# Substitutions in a minibinder against a Lactobacillales peptidase domain

The target is a peptidase S24/S26A/S26B/S26C domain-containing protein from Lactobacillales.

Target sequence: MIQRDPTKPRAIELTVLGLEAIGVQQESIPMLGTVTAGEPILAVEEASDFFPIPPNLTTQDGQLFMLTIRGESMINAGILDGDQVIVRKQDSAENGDIVIAMTEEEEATCKRFYKEKDHIRLQPENDFMEPIILPIVKILGEVVGLYRHF

Starting binder: DDDDDDISGVYLIMIGDDYYVEFEFNGVTYMLKITKDQFEKLEEYNEYSRYDKDGRGKLYLYILKIIAENQ

The predicted pose of the binder on its target:
């Protein structure tokens, strides 16, 4: 049983049906893990937590998933440690996009993406941190929003 | 009977320039569109709740005010 909030009548009904129709229930976003060293990102069918899709956000431009942010590399972009970012799955990015990328050591990172002449620059939004320079990078998706729990 | 101590599951949500608050109140879950100013006020009240128990009360009262204003 996958259930986000037992006090929501619709959420309860979706979790009962979700085992049969996870691929059909585009009104929820699976939480797939944490952006940190050494932690794997789950496959969608392994997700145990789901969040509703906020208004004005849709899966028509790509599938959505969520990751928890650890660390402070994006604080100047308003993304704080513990935030749960909403990611649109995609293999490419535009300059200035905030992305989830995989490094060579299979570590996910959240950074601002820039394609420069001979390399990719993954730019932290933190005055005390240095960019990561790579010849190529695997993009998992673009950050399009976040949840912040109180 | 409308006890704000039962507010739980409070999330702030940000999508581009759109802001929302999600919470549970009296057994019902709401997701309400809010202004940037309301978002910032909720963040301020949450920050106070780390230092002062009255801060959490102000957070819940402000959420109730938003509910009343959304009619």
């Amino acid at each position: 049983m996958i259930q986000r909030d037992p006090t929501k009548p619709r959420a309860i009904e979706l979790t009962v049906l979700g085992l049969e129709a996870i691929g059909v229930q585009q009104e929820s976003i699976p939480m797939l893990g944490t952006v940190t060293a050494g932690e794997p990102i789950l496959a969608v069918e392994e997700a145990s937590d789901f969040f509703p899709i906020p208004p004005n956000l849709t899966t028509q431009d790509g599938q959505l998933f969520m990751l928890t942010i650890r660390g402070e590399s994006m604080i100047n972009a308003g993304i704080l440690d513990g935030d749960q970012v909403i990611v649109r799955k995609q293999d490419s990015a535009e300059n200035g996009d905030i992305v989830i990328a995989m490094t060579e050591e299979e570590e996910a990172t959240c950074k601002r993406f820039y394609k420069e002449k001979d390399h990719i620059r993954l730019q932290p939004e933190n005055d005390f941190m240095e960019p990561i320079i790579l010849p190529i990078v695997k993009i998992l998706g673009e950050v399009v929003g976040l949840y912040r729990h109180f | 009977d409308d006890d704000d101590d039962d507010i739980s599951g409070v999330y702030l949500i940000m999508i581009g320039d759109d802001y929302y608050v999600e919470f549970e109140f009296n057994g019902v879950t709401y997701m309400l569109k809010i202004t940037k100013d309301q978002f910032e006020k909720l963040e301020e009240y949450n920050e106070y709740s780390r230092y002062d128990k009255d801060g959490r009360g102000k957070l819940y009262l402000y959420i109730l005010k938003i509910i009343a204003e959304n009619q």

All structures and binding outcomes here are computational predictions, and none has been measured.

## Met14Glu + Gly16Tyr

In the starting binder, the initial reference, Met14 in the first strand packs against target Leu146 and shares a backbone hydrogen bond with it. Gly16, in the following loop, only grazes target Val144.

Predicted affinity rises, and this mutant becomes the reference. The pose shifts, and Glu14 keeps only the backbone bond. Tyr16 packs against target Thr59 and Val144, hydrogen-bonds to Arg88 and pairs with the Val144 backbone. Binder Asp18 gains hydrogen bonds to target Thr58. Tyrosine probably supplies the benefit by filling unused space, though the substitutions are not separated.

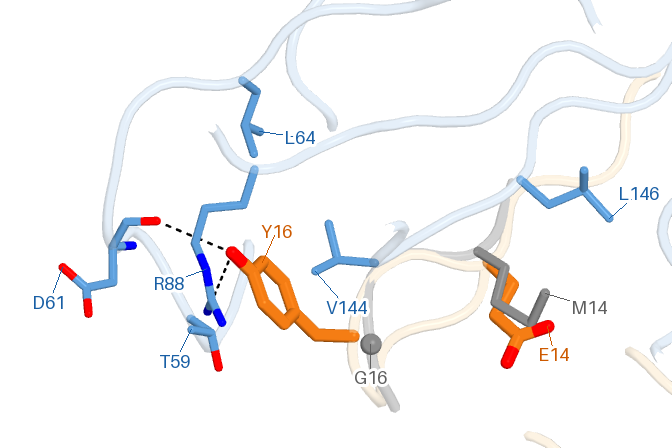
Met14Glu + Gly16Tyr near target Thr59, Arg88, Val144 and Leu146, with old side chains gray, new ones orange and target residues blue. Each close-up shows one of several predicted models, with close polar atoms joined by dashes; only those that persist from model to model count as bonds in the text.

## Ile15Leu + Leu59Phe

Binder Ile15, in the first strand, rests on target Leu57 and Ile86. Binder Leu59, in the second helix, contacts target Phe150.

The mutant scores level with the reference, which stays. Leu15 additionally reaches target Pro54 and Val144, while Phe59 still meets Phe150. Both sites seem to tolerate these hydrophobic exchanges.

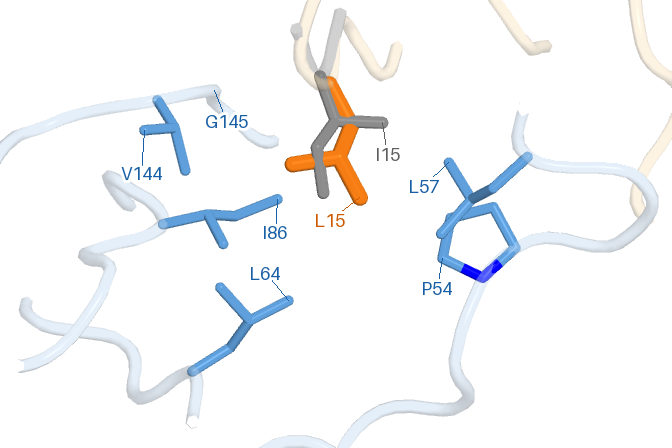
Ile15Leu among target Pro54, Leu57, Ile86 and Val144.

## Tyr11Pro + Tyr30His

Tyr11, in the binder's first strand, lies against target Tyr147, Arg148 and His149. Tyr30, in its third strand, brushes target Thr15.

The calculation strongly disfavors the pair, and it is dropped. The binder can no longer be placed reliably. Proline is the likelier cause: it removes an aromatic ring and a backbone NH, and could distort the strand between two residues that pair with the target.

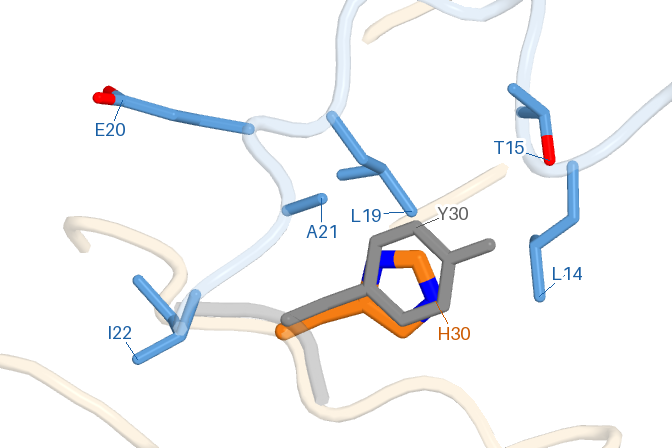
Tyr30His near target Leu14, Thr15 and Leu19.

## Tyr11Phe + Glu43Gln

Binder Tyr11 covers target residues 147 to 149. Glu43, in the binder's first helix, has only marginal contact with target Arg148 and Phe150 in this reference.

Predicted affinity is essentially unchanged, and the reference stands. Phe11 keeps the same partners, suggesting that the ring matters more than the hydroxyl. Gln43 remains peripheral.

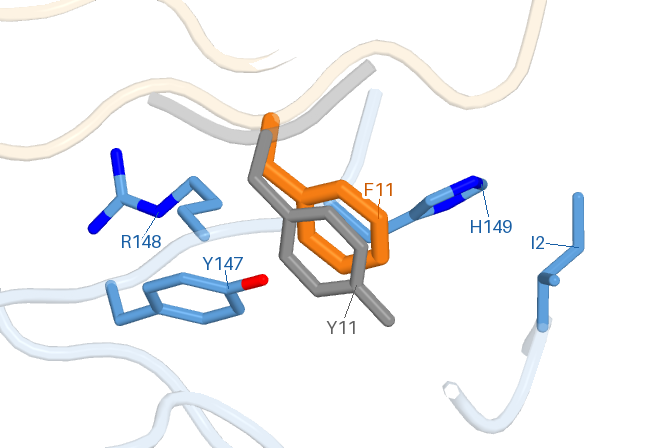
Tyr11Phe beside target Tyr147, Arg148 and His149.

## Asn26Ile + Met31Trp

Binder Asn26 sits in a loop with no consistent target contact. Met31, in the third strand, leans on target Pro54 and Pro55.

The predicted effect is negative, so neither is kept. Ile26 stays clear of the target, while Trp31 meets target Pro52, Ile53 and Pro54. The pose moves, separating binder Tyr16 from target Thr59 and binder Asp18 from target Thr58. The bulky indole may be displacing the binder.

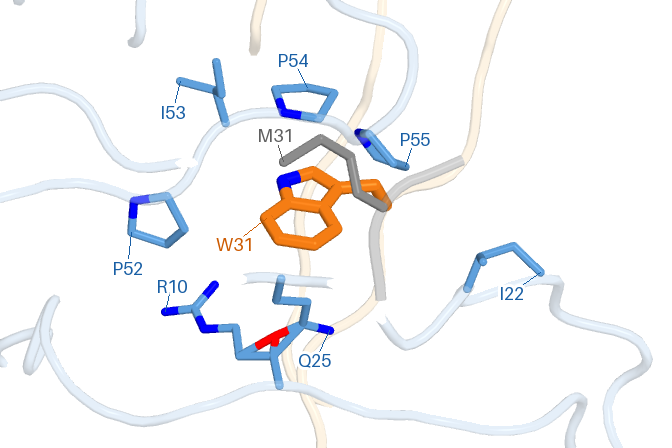
Met31Trp against target Pro52, Ile53, Pro54 and Pro55.

## Asp18Lys

Asp18, in the binder's second strand, contacts target Leu57 and Thr58, hydrogen-bonding to both the backbone and side chain of Thr58.

This mutant scores below the reference and is set aside. Lys18 merely skims target Leu57, and in the shifted pose binder Lys33 loses its bond to the target Asn56 backbone. A short hydrogen-bond acceptor apparently suits this loop better than a long, positive donor.

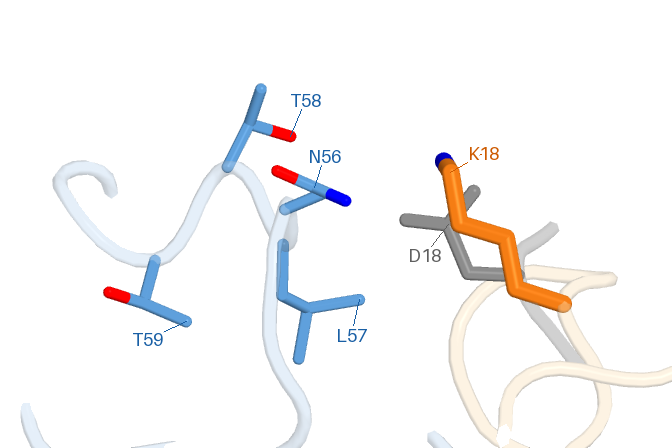
Asp18Lys beside target Asn56, Leu57, Thr58 and Thr59.

## Ile15Phe + Tyr16Trp

Binder Ile15 sits on target Leu57 and Ile86. Its neighbor Tyr16 engages target Thr59, Arg88 and Val144.

Predicted affinity falls steeply, and the reference is retained. No dependable binding geometry emerges. Enlarging two adjacent residues may overcrowd the site, and tryptophan lacks the tyrosine hydroxyl, but either substitution could be responsible.

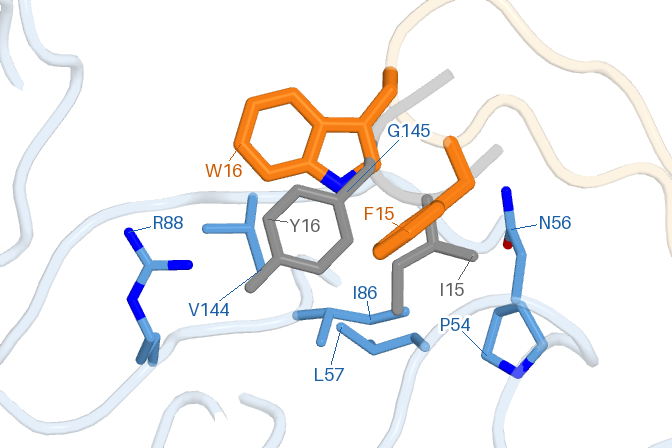
Ile15Phe + Tyr16Trp near target Leu57, Ile86, Arg88 and Val144.

## Val10Ile + Met31Phe

Val10, just before the binder's first strand, packs against target Phe150 and pairs with its backbone. Binder Met31 touches target Pro54 and Pro55.

The calculation favors this mutant, making it the new reference. Ile10 preserves both interactions, and binder Leu42 also reaches target Phe150. Phe31 spans target Pro52, Pro54 and Pro55. Aromatic faces pack well against proline rings, and phenyl may fit where the larger indole did not, although Ile10 could share the credit.

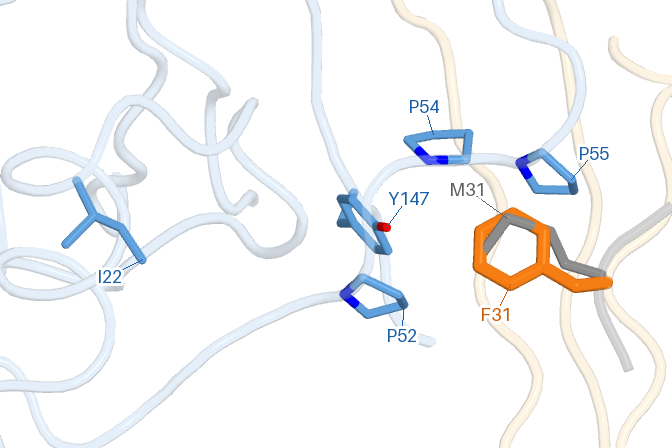
Met31Phe beside target Pro52, Pro54 and Pro55.

## Tyr11Phe + Phe31Leu

Binder Tyr11 now contacts target Tyr147 and His149, and binder Phe31 covers the three target prolines.

Predicted affinity falls, and both substitutions are discarded. Phe11 keeps its partners and adds target Arg148, but Leu31 reaches only Pro55. Binder Lys33 also loses a hydrogen bond to target Thr58. Since Phe11 appeared harmless earlier, reduced proline coverage is the more plausible cause.

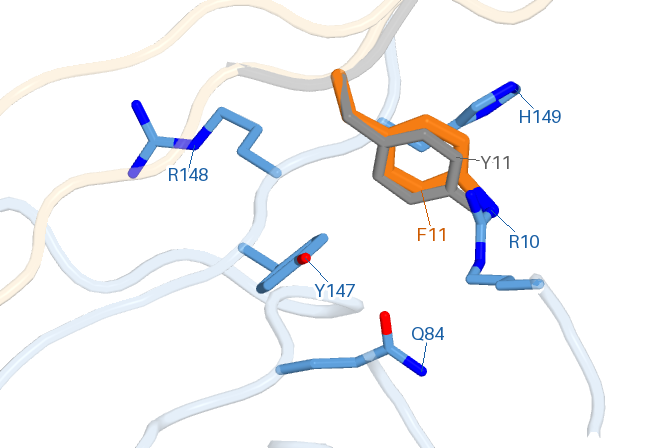
Tyr11Phe near target Tyr147, Arg148 and His149.

## Tyr16Asp + Tyr20Phe

In this reference, binder Tyr16 packs against target Thr59 and Val144 and hydrogen-bonds to Asp61 and Arg88. Tyr20, in the binder's second strand, lies on target Pro54 and Pro55 and bonds to the Pro55 backbone.

The mutant scores far below the reference and is not adopted. Asp16 keeps the backbone bond to target Val144 and forms a salt bridge with Arg88, but the ring's packing is gone. Phe20 contacts target Pro54 and Leu57 without a hydrogen bond. The new charge pair evidently cannot offset the combined losses.

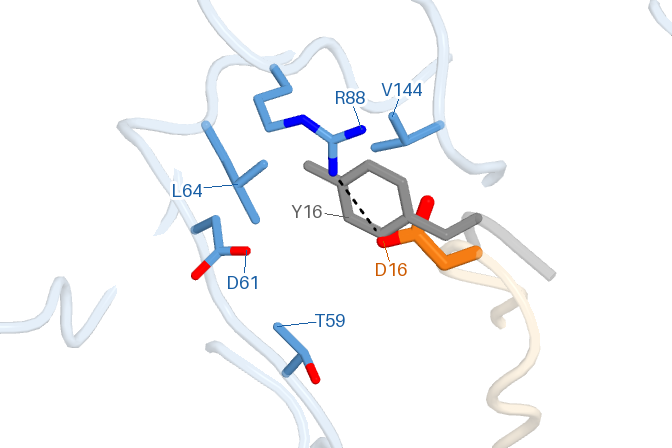
Tyr16Asp near target Thr59, Asp61, Arg88 and Val144.

## Tyr16Asp + Phe31Ile

Both binder residues are aromatic: Tyr16 sits between target Thr59, Asp61, Arg88 and Val144, and Phe31 over Pro52, Pro54 and Pro55.

The predicted effect is strongly negative, leaving the reference in place. The pose shifts, Asp16 holds only its backbone bond to target Val144, and Ile31 touches only Pro55. Stripping packing from two patches at once probably explains the large drop.

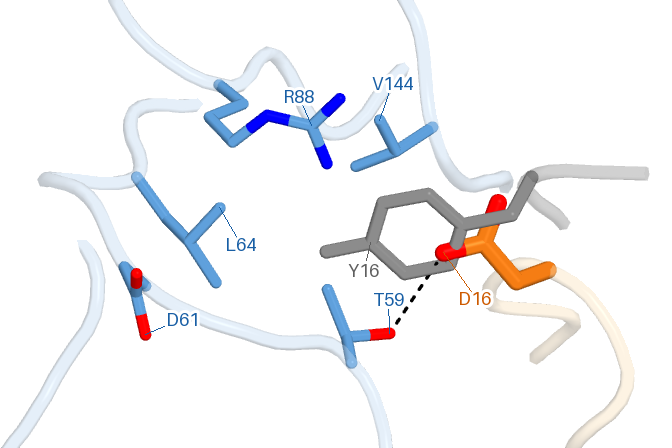
Tyr16Asp with target Thr59, Asp61, Leu64, Arg88 and Val144.

## Tyr16Lys + Glu43Arg

Binder Tyr16 hydrogen-bonds to target Asp61 and Arg88, while binder Glu43 forms a salt bridge with target Arg148 in this reference.

Predicted affinity drops sharply, and the pair is abandoned. The model finds no trustworthy arrangement of the complex. Each substitution brings a positive charge toward a target arginine, so repulsion may compound the loss of the tyrosine ring.

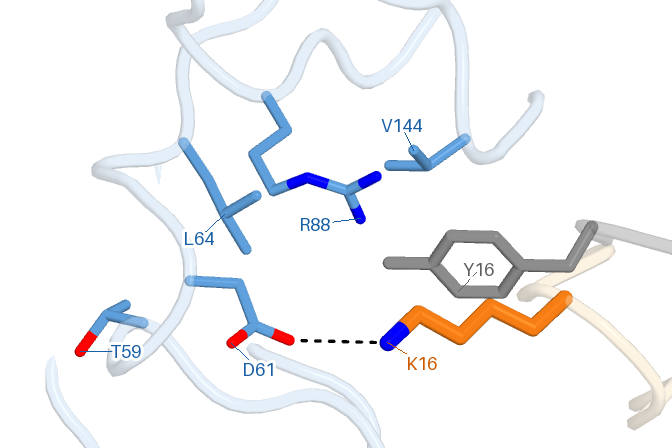
Tyr16Lys near target Asp61, Arg88 and Val144.

## Gly9Leu + Ile13Asn

Binder Gly9, in the loop before the first strand, makes glancing contact with target His149. Ile13, within that strand, packs against target Tyr147.

This mutant is heavily disfavored by the calculation and goes no further. Its position on the target is uncertain. Asparagine puts a polar group at a hydrophobic contact and suits strands less than isoleucine, while leucine may restrict a loop that needs glycine's flexibility.

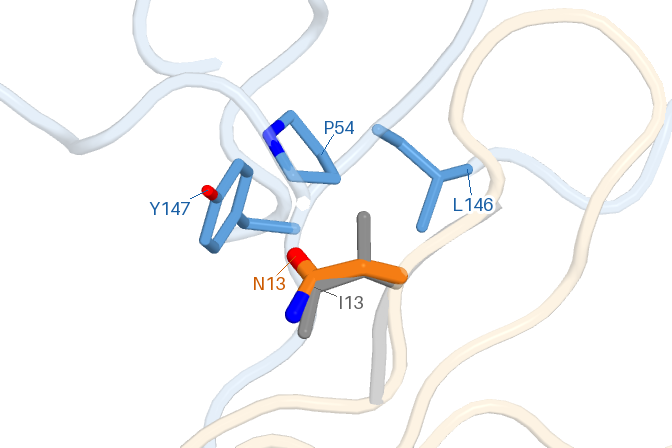
Ile13Asn near target Pro54, Leu146 and Tyr147.

## Tyr20Trp

Binder Tyr20 rests on target Pro54 and Pro55 and hydrogen-bonds to the Pro55 backbone.

Tryptophan scores below the reference, so tyrosine stays. Trp20 contacts both prolines but lacks the hydrogen bond. The pose shifts, pulling binder Tyr16 off target Thr59 and binder Asp18 off Leu57 and the Thr58 backbone. Tyrosine's size and hydroxyl both seem to help position the binder.

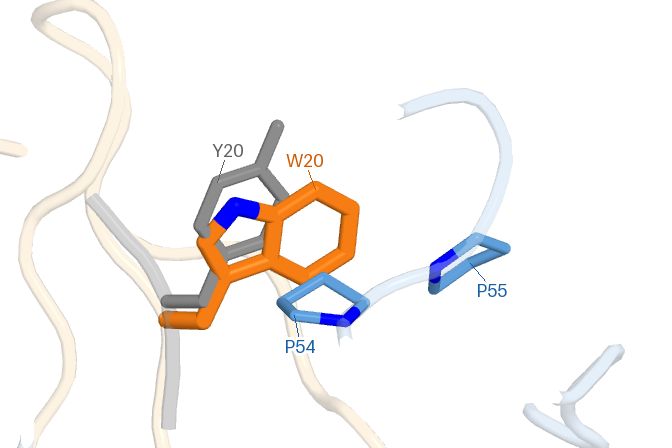
Tyr20Trp against target Pro54 and Pro55.

## Asn46Gly

Asn46, in the binder's first helix, packs against target Phe150.

The predicted effect is positive, and this mutant becomes the reference. Gly46 hardly contacts Phe150, but binder Arg50 now packs against it and hydrogen-bonds to the target His149 backbone. Binder Leu42 and Leu59 leave Phe150, and Lys33 loses its bond to target Thr58. Removing the side chain may make room for Arg50, though the contacts alone do not establish why the trade is favorable.

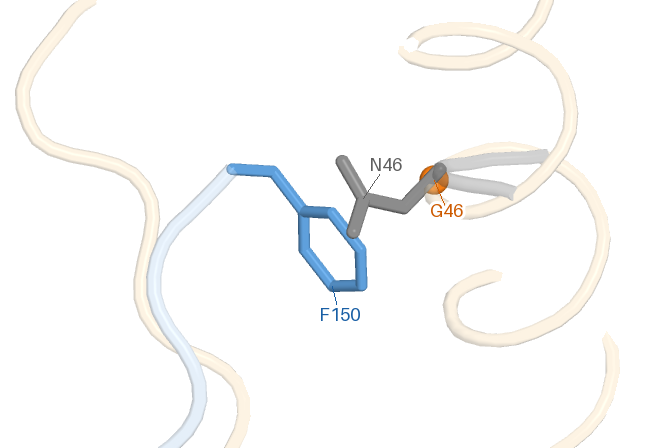
Asn46Gly beside target Phe150.

## Ile15Leu

Binder Ile15, changed alone here, contacts target Leu57 and Ile86.

Predicted affinity holds steady, and isoleucine is kept. Leu15 again adds target Pro54 and Val144. Touching more residues need not improve a site that is probably already adequately filled.

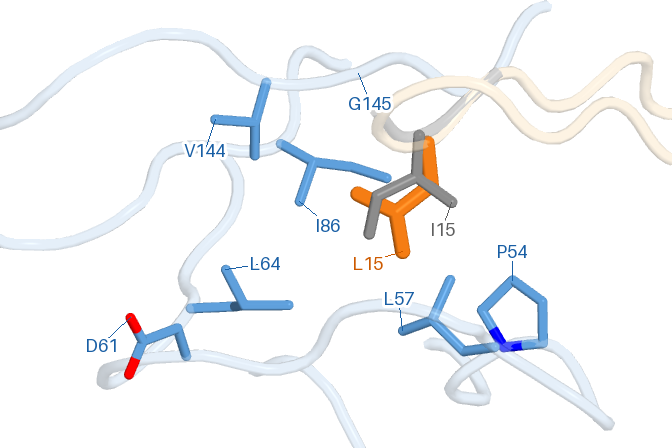
Ile15Leu near target Pro54, Leu57, Ile86 and Val144.

## What the predictions favor

The best design carries Val10Ile + Met14Glu + Gly16Tyr + Met31Phe + Asn46Gly. Its predicted affinity is far above that of the start, and its interface is modelled with confidence.

Final binder: DDDDDDISGIYLIEIYDDYYVEFEFNGVTYFLKITKDQFEKLEEYGEYSRYDKDGRGKLYLYILKIIAENQ

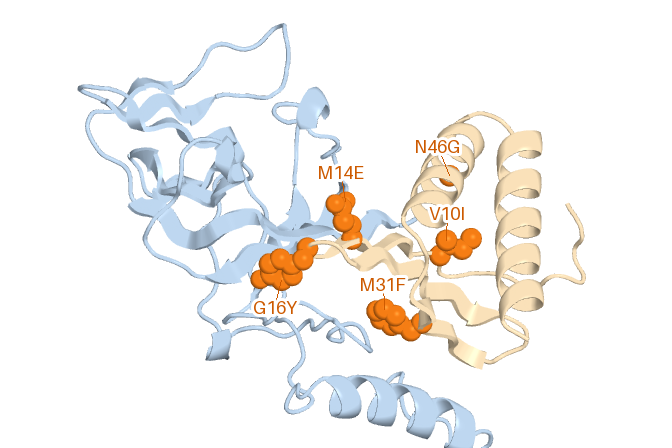
The final complex, with the target pale blue, the binder pale orange and the substituted side chains as orange spheres.

The predictions favor an extended binder segment whose residues 10, 12, 14 and 16 pair with the backbone of target Phe150, Arg148, Leu146 and Val144. Along it, they favor hydrophobic residues at 10, 12 and 13, an aromatic ring at 11, isoleucine or leucine at 15, and tyrosine at 16 for both packing and hydrogen bonding.

Against the target loop from Pro52 to Thr58, the preferred binder residues are Phe31 and Tyr20 on the prolines and Asp18 bonding to Thr58. At the target's C-terminal end, Gly46 is favored, with binder Arg50 reaching Phe150 and Glu43 facing Arg148.

The calculations argue against lysine at binder position 18 and tryptophan at 20. With less certainty, because these came in pairs, they also argue against proline at 11, asparagine at 13, enlarging 15 and 16 together, charge at 16, arginine at 43, and replacing Phe31 with either tryptophan or a smaller aliphatic residue.